# Designing a minibinder against intercellular adhesion protein R

Our target is intercellular adhesion protein R from Vibrionaceae, and our binder is a helical protein of 80 residues.

The target sequence: MASHHSQRKAQKRQQILSAAVELFSKQGYGISMDAIALHANVSKQTVYAHFSSKDQLFETCIIEKCVSAGLEMDLEHESRDAHVVLREYGWLFQTMLLGEEAKNTFQNTVRQSDTHPEIARIFLEQGPVRNIERVSSYLKKLVEKGDLPLCEDTVDAAMQLLLMLHGRAVYWAMLGFDAGEDEKTRRNYVYSCVDLFLRGYGYPAERL

The starting design: MLSKREKQLRAQLKQVKQDLAEDKHAYESFMKEYEEADPSELDEEDREEMEQVVENTKENLEKSQKRLKEVLKKLKEEQQ

The predicted pose of the binder on its target:
Amino acid sequence: MASHHSQRKAQKRQQILSAAVELFSKQGYGISMDAIALHANVSKQTVYAHFSSKDQLFETCIIEKCVSAGLEMDLEHESRDAHVVLREYGWLFQTMLLGEEAKNTFQNTVRQSDTHPEIARIFLEQGPVRNIERVSSYLKKLVEKGDLPLCEDTVDAAMQLLLMLHGRAVYWAMLGFDAGEDEKTRRNYVYSCVDLFLRGYGYPAERL
Amino acid sequence: MLSKREKQLRAQLKQVKQDLAEDKHAYESFMKEYEEADPSELDEEDREEMEQVVENTKENLEKSQKRLKEVLKKLKEEQQ
Repeated sequence: MASHHSQRKAQKRQQILSAAVELFSKQGYGISMDAIALHANVSKQTVYAHFSSKDQLFETCIIEKCVSAGLEMDLEHESRDAHVVLREYGWLFQTMLLGEEAKNTFQNTVRQSDTHPEIARIFLEQGPVRNIERVSSYLKKLVEKGDLPLCEDTVDAAMQLLLMLHGRAVYWAMLGFDAGEDEKTRRNYVYSCVDLFLRGYGYPAERL
Repeated sequence: MLSKREKQLRAQLKQVKQDLAEDKHAYESFMKEYEEADPSELDEEDREEMEQVVENTKENLEKSQKRLKEVLKKLKEEQQ
């Protein structure tokens, strides 16, 4: 039998994370560790035993959002054609950004960046910067293979792709509006972004 | 007339003072609980958890104190 203690400890950690994601999304960073403990149905001591600070808890919530969205896919060992890989990644990325919790967290971070510059830094480092680094690392492998002959700065290229993938869907959503696009329309947009990006950096046209 | 930068720093100062008060209360509460606990009545897991909580809350308090210093320094510089 697996250790019941280890399973219960992992369950408590997940209860705390789930409560924190919901509360940070709905109320912003200003919530207390007491409120998180109450919502998670655990003691304050239990929360502090698992997470040393509200900053660490917030950071973990951001990382876990990317993981649950599938954005930690193993790009390092990916062997499929780049257009297949980037279309799949781009779809997962846009879909994650449209999630209610991700949208609310971004909006709250922007609103609170003047009073809580440290949470803005955490969001930036564990969200956008981490995503750019992962995509940049993948693009570097494509450059080394000769698949992107016109690409000289993979960090800039990664940033270009990720920003373009937002589209109306995400841009309107950040302002509180629904662009009204069905899934087919959003998917077509994501795919057109990837195709444009790859053509722009010289990816072989016969593989698109 | 206060600049936008000074207004931002004053808002940060207010928030840091609130965080500091909460972090100090948490540390003092858990430290008191740990000091008052009977060592012979704690199993190893309970003792380790209490020690971890005291250390975690102490680290939080130290970070808040450092943040207060930083905000006060920036305010002094902005007012020159």

The site is largely helical, with some loops. It includes the target's K44, Q45, Y48 and A49, the loop residues S52 and S53, and a stretch from D114 to E118. Every structure and outcome we discuss is computed, and none has been confirmed by experiment.

## A11S

Relative to the starting design, A11S leaves the predicted association unchanged. In the binder's first helix, alanine only grazes the target's T115, and serine does the same. Its hydroxyl finds no partner, and we keep alanine.

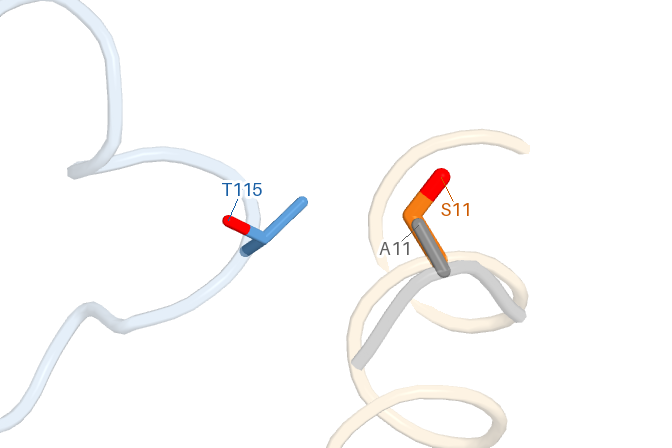
A11S beside the target's T115, with the old side chain gray, the new one orange and target residues blue. Only one of the repeated predictions is pictured each time, with dashes for its possible hydrogen bonds; only those that persist from model to model count as bonds in the text.

## N60L

Once we make N60L, the predicted interaction is undermined. In the second helix, asparagine rests against the target's S53, while leucine also reaches Y48 and S52. So more contact need not help. Perhaps this serine loop prefers a polar neighbor. Asparagine stays.

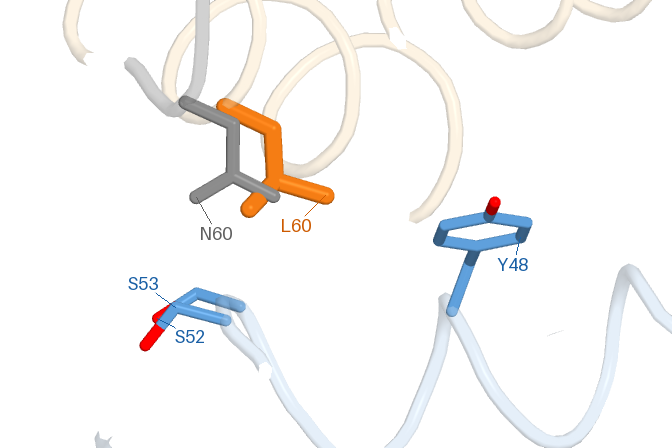
N60L with the target's Y48, S52 and S53.

## F30Q

For F30Q, the prediction is a loss of affinity. The phenylalanine, in the first helix, lies against the target's K44, Q45 and Y48, whereas glutamine merely brushes Q45. We probably lose useful nonpolar packing, so phenylalanine is retained.

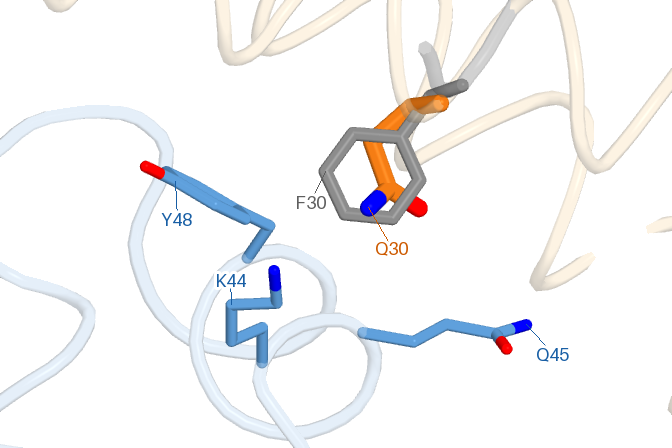
F30Q with the target's K44, Q45 and Y48.

## E45Y

With E45Y, the binder is expected to bind as before. This second-helix glutamate hydrogen-bonds to the target's H5, which tyrosine hardly reaches. Elsewhere, the binder's R67 gains a salt bridge to the target's D55, and its Q8 loses contact with the target's D114. The H5 bond may be dispensable, or the changes may cancel. We keep glutamate.

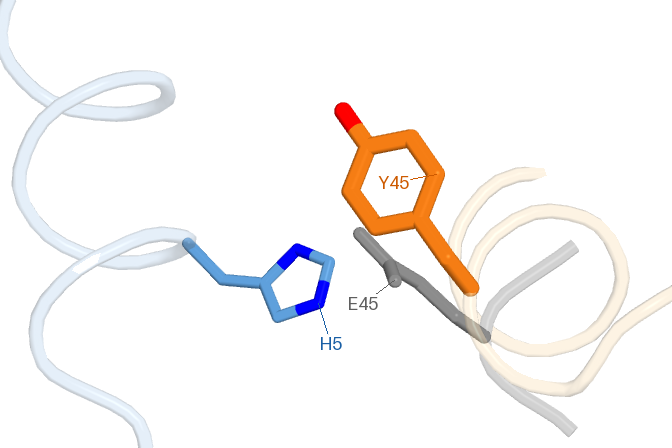
E45Y beside the target's H5.

## Q12N

Q12N makes the modelled hold neither tighter nor looser. Glutamine, in the first helix, hydrogen-bonds to the backbone of the target's D114 and touches T115 and P117. The shorter asparagine bonds to the T115 backbone instead and still meets P117, while the binder's R67 picks up the target's D55 and E118. Either amide seems to serve, and glutamine remains.

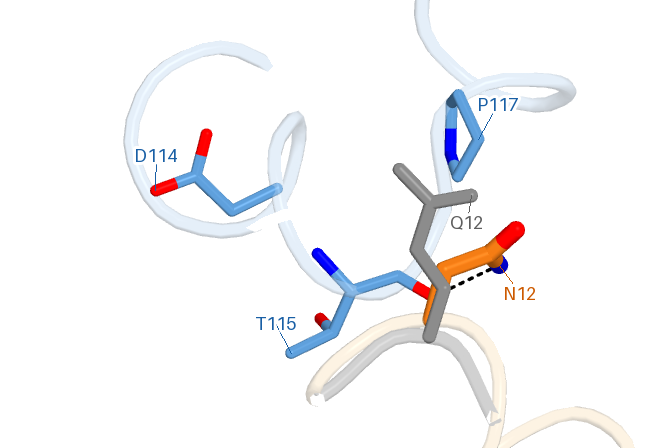
Q12N with the target's D114, T115 and P117.

## H25D

Modelling H25D suggests better binding. Histidine, in the first helix, makes no lasting contact, while aspartate comes just within reach of the target's K44. The binder's N56 also loses its hydrogen bond to the target's Y48 backbone. These contacts explain little, though a negative charge near lysine is plausibly favorable. This variant becomes the best design so far.

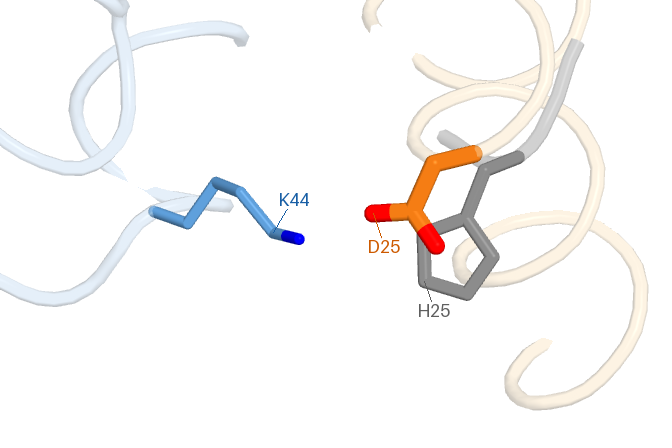
H25D beside the target's K44.

## Q12N/F30E/R67Y

Relative to the best design so far, Q12N/F30E/R67Y greatly weakens the predicted association. Beforehand, the binder's Q12 bonds to the target's D114 backbone, its F30 covers K44, Q45 and Y48, and its R67 skims T115 and P117. Afterwards, the binder cannot be placed reliably, so we have no new contacts to read. A charge at position 30 is a suspect, given F30Q, but we cannot apportion blame. None is kept.

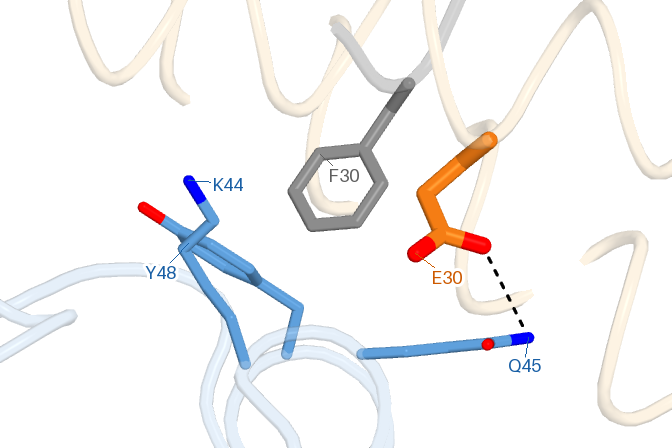
The F30E substitution with the target's K44, Q45 and Y48.

## Q8I/Q15N/Q18K

Once Q8I/Q15N/Q18K is introduced, the predicted interaction is strengthened. All three lie in the first helix. Isoleucine sits against the target's D114, as glutamine does. Asparagine keeps the hydrogen bond to the target's H116 and adds one to the T115 backbone. Lysine bonds to the backbone of the target's G30, which glutamine only approaches.

Elsewhere, the binder's A11 settles against the target's T115, and its R67 engages D55 and E118. The added backbone bonds may explain the gain, but no substitution is tested alone. We carry all three forward.

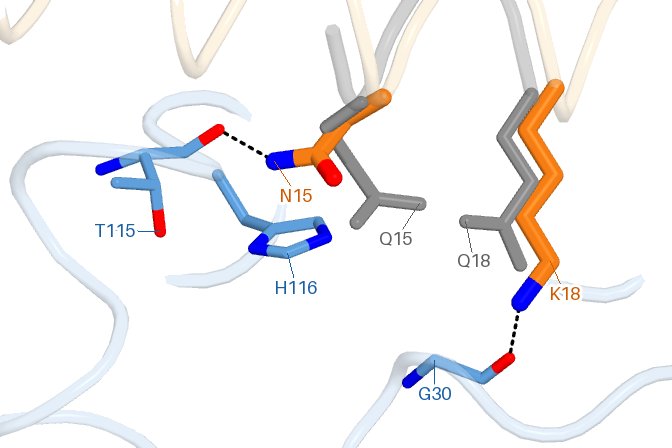
Q15N and Q18K with the target's G30, T115 and H116.

## A26V/F30N/R67K

For A26V/F30N/R67K, the prediction is a large loss of affinity. Valine, like alanine, contacts the target's Y48, and lysine reproduces arginine's contacts with D55 and E118. Asparagine, however, trades phenylalanine's packing for a faint touch on the target's Q45. The binder's N15 and K18 also lose their bonds to the target's H116 and G30. Either first-helix substitution could be costly, and we discard the set.

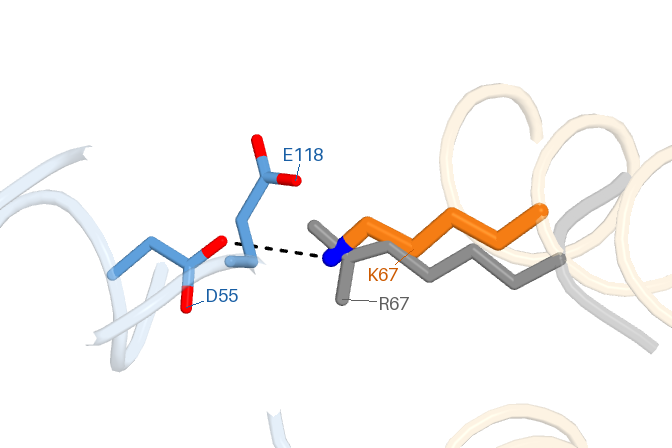
The R67K substitution with the target's D55 and E118.

## E33S

With E33S, the binder is expected to hold the target as before. This first-helix glutamate only skims the target's Q45, and serine makes no persistent contact. The position looks peripheral, and we leave it as glutamate.

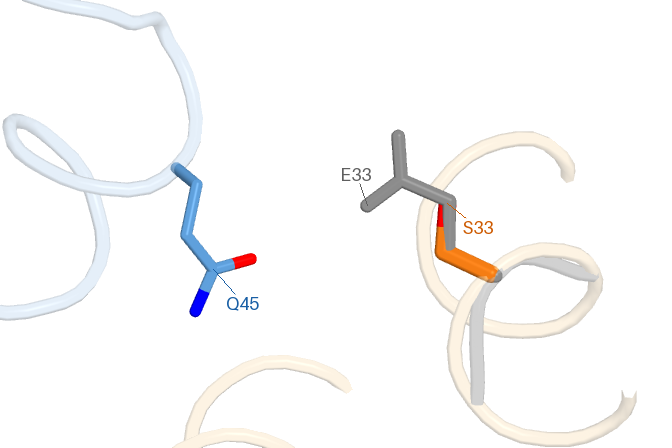
E33S near the target's Q45.

## F30Y

F30Y makes the modelled hold much looser. Tyrosine still lies against the target's Q45 and Y48, and even hydrogen-bonds to the Q45 backbone. But it loses phenylalanine's contact with K44. The salt bridge that the binder's D25 now makes to K44 goes too, as does the bond from its K18 to the target's G30. Accommodating the hydroxyl may shift the whole helix. We set tyrosine aside.

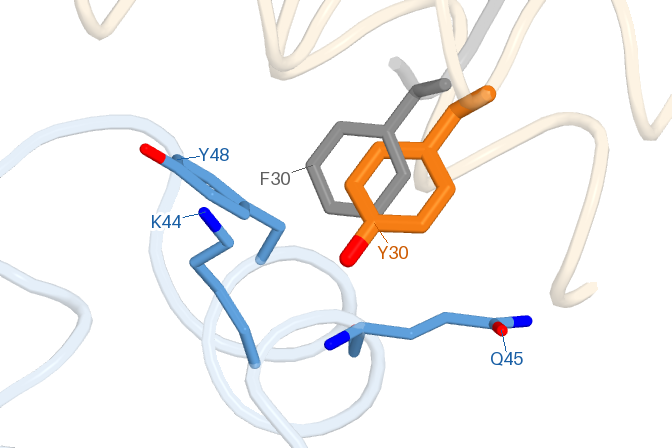
F30Y with the target's K44, Q45 and Y48.

## D25T

Modelling D25T suggests poorer binding. Aspartate forms a salt bridge with the target's K44, whereas neutral threonine has no stable partner. The binder's N60 also loses a bond to the target's S52 backbone, although its N56 regains one to Y48. Together with H25D, this argues that the negative charge matters. Aspartate stays.

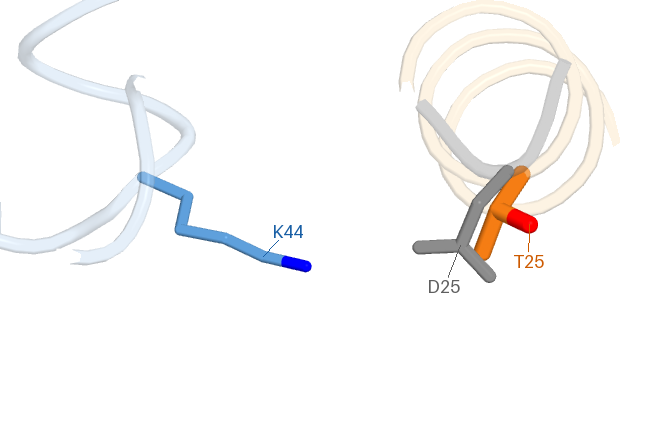
D25T beside the target's K44.

## F30L

Relative to the best design so far, F30L strengthens the predicted association. Leucine meets the same target residues as phenylalanine, K44, Q45 and Y48, so the contacts alone do not explain the gain. My inference is that this spot wants a wholly nonpolar side chain, and that the smaller, more flexible leucine fits more comfortably. We carry it forward.

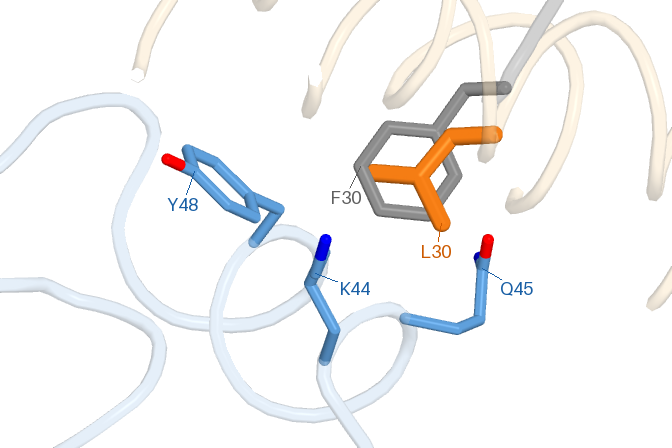
F30L with the target's K44, Q45 and Y48.

## T57I

Once we make T57I, the predicted interaction is severely undermined. Both side chains touch the target's Y48 from the second helix. With isoleucine, the binder's D25 loses its bridge to the target's K44 and its V53 leaves Q45, although its D19 gains a bridge to the target's K54. The extra bulk may push the binder out of position. Threonine stays.

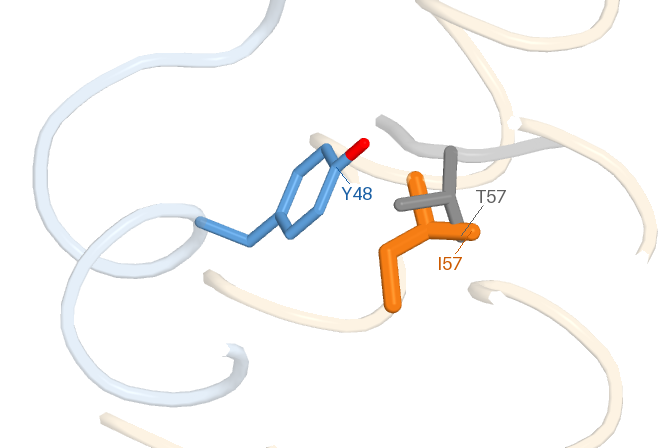
T57I against the target's Y48.

## Q12V/D25N/E45M

For Q12V/D25N/E45M, the prediction is a loss of affinity. Valine keeps contact with the target's T115 but gives up P117 and the D114 backbone bond. Asparagine removes an unfavorable pairing with the target's D34, but also the K44 salt bridge. Methionine loses glutamate's faint contact with the target's H5. Lost polar interactions are a likely cause, though we cannot separate them. We keep none of these.

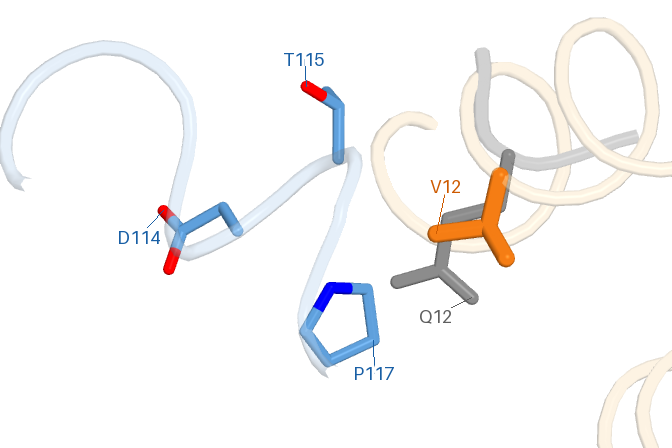
The Q12V substitution with the target's D114, T115 and P117.

## A26V

With A26V alone, the binder is expected to bind far more loosely. Valine still touches the target's Y48, but the binder's D25 and L30 both lose the target's K44. There seems to be little room here for more than alanine's methyl group. This substitution may therefore contribute to the loss with A26V/F30N/R67K. Alanine stays.

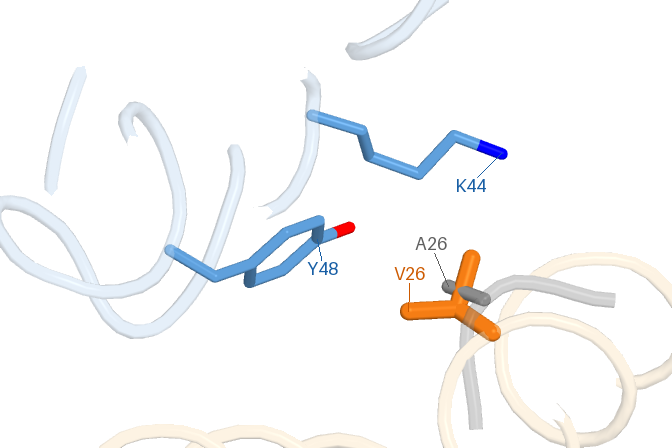
A26V with the target's K44 and Y48.

## A11E

A11E makes the modelled hold neither tighter nor looser. Glutamate rests against the target's T115 just as alanine does, and its charge finds no partner. As with serine, the position appears tolerant, and we keep alanine.

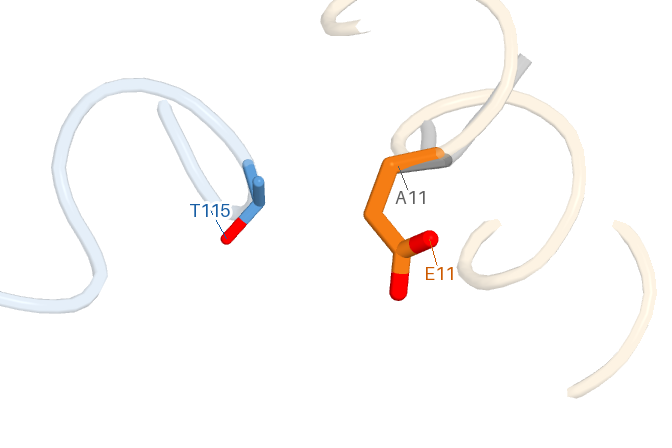
A11E beside the target's T115.

## The final design

The best design overall carries Q8I/Q15N/Q18K/H25D/F30L. Its interface is confidently modelled, and it is predicted to bind far better than the starting design.

Its sequence: MLSKREKILRAQLKNVKKDLAEDKDAYESLMKEYEEADPSELDEEDREEMEQVVENTKENLEKSQKRLKEVLKKLKEEQQ

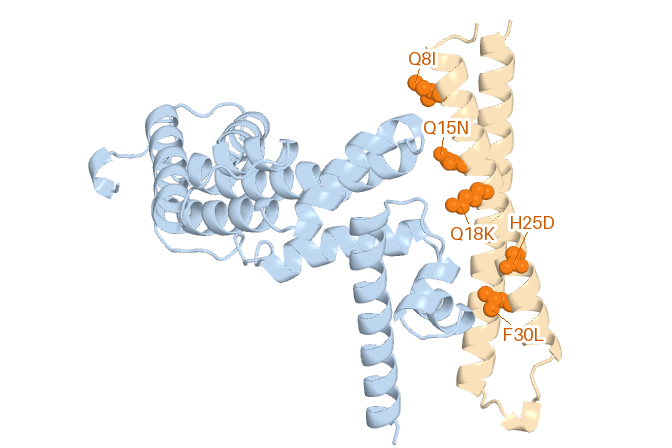
The final complex, with the target pale blue, the binder pale orange and the side chains that differ from the start as orange spheres.

## What this target wants

The predictions favor a close fit around the target's Y48, which the binder meets with A26, L30, V53 and T57. Binder position 30 does best with leucine, then phenylalanine, and every variant with a polar group there fares worse. Positions 26 and 57 favor small side chains, since valine and isoleucine, respectively, are very costly.

Around that patch, the predictions favor polar partners: aspartate at binder position 25 for the target's K44, and asparagine over leucine at 60 for the serine loop. Along the target's D114 to P117, either amide serves at binder position 12. The binder's I8, N15 and K18 are favored as a set, with the latter two bonding to the target's backbone. Binder positions 11, 33 and 45 tolerate the single substitutions tried.

The things to avoid, on these predictions, are extra bulk against the target's Y48, a polar group at binder position 30, and loss of the negative charge facing the target's K44.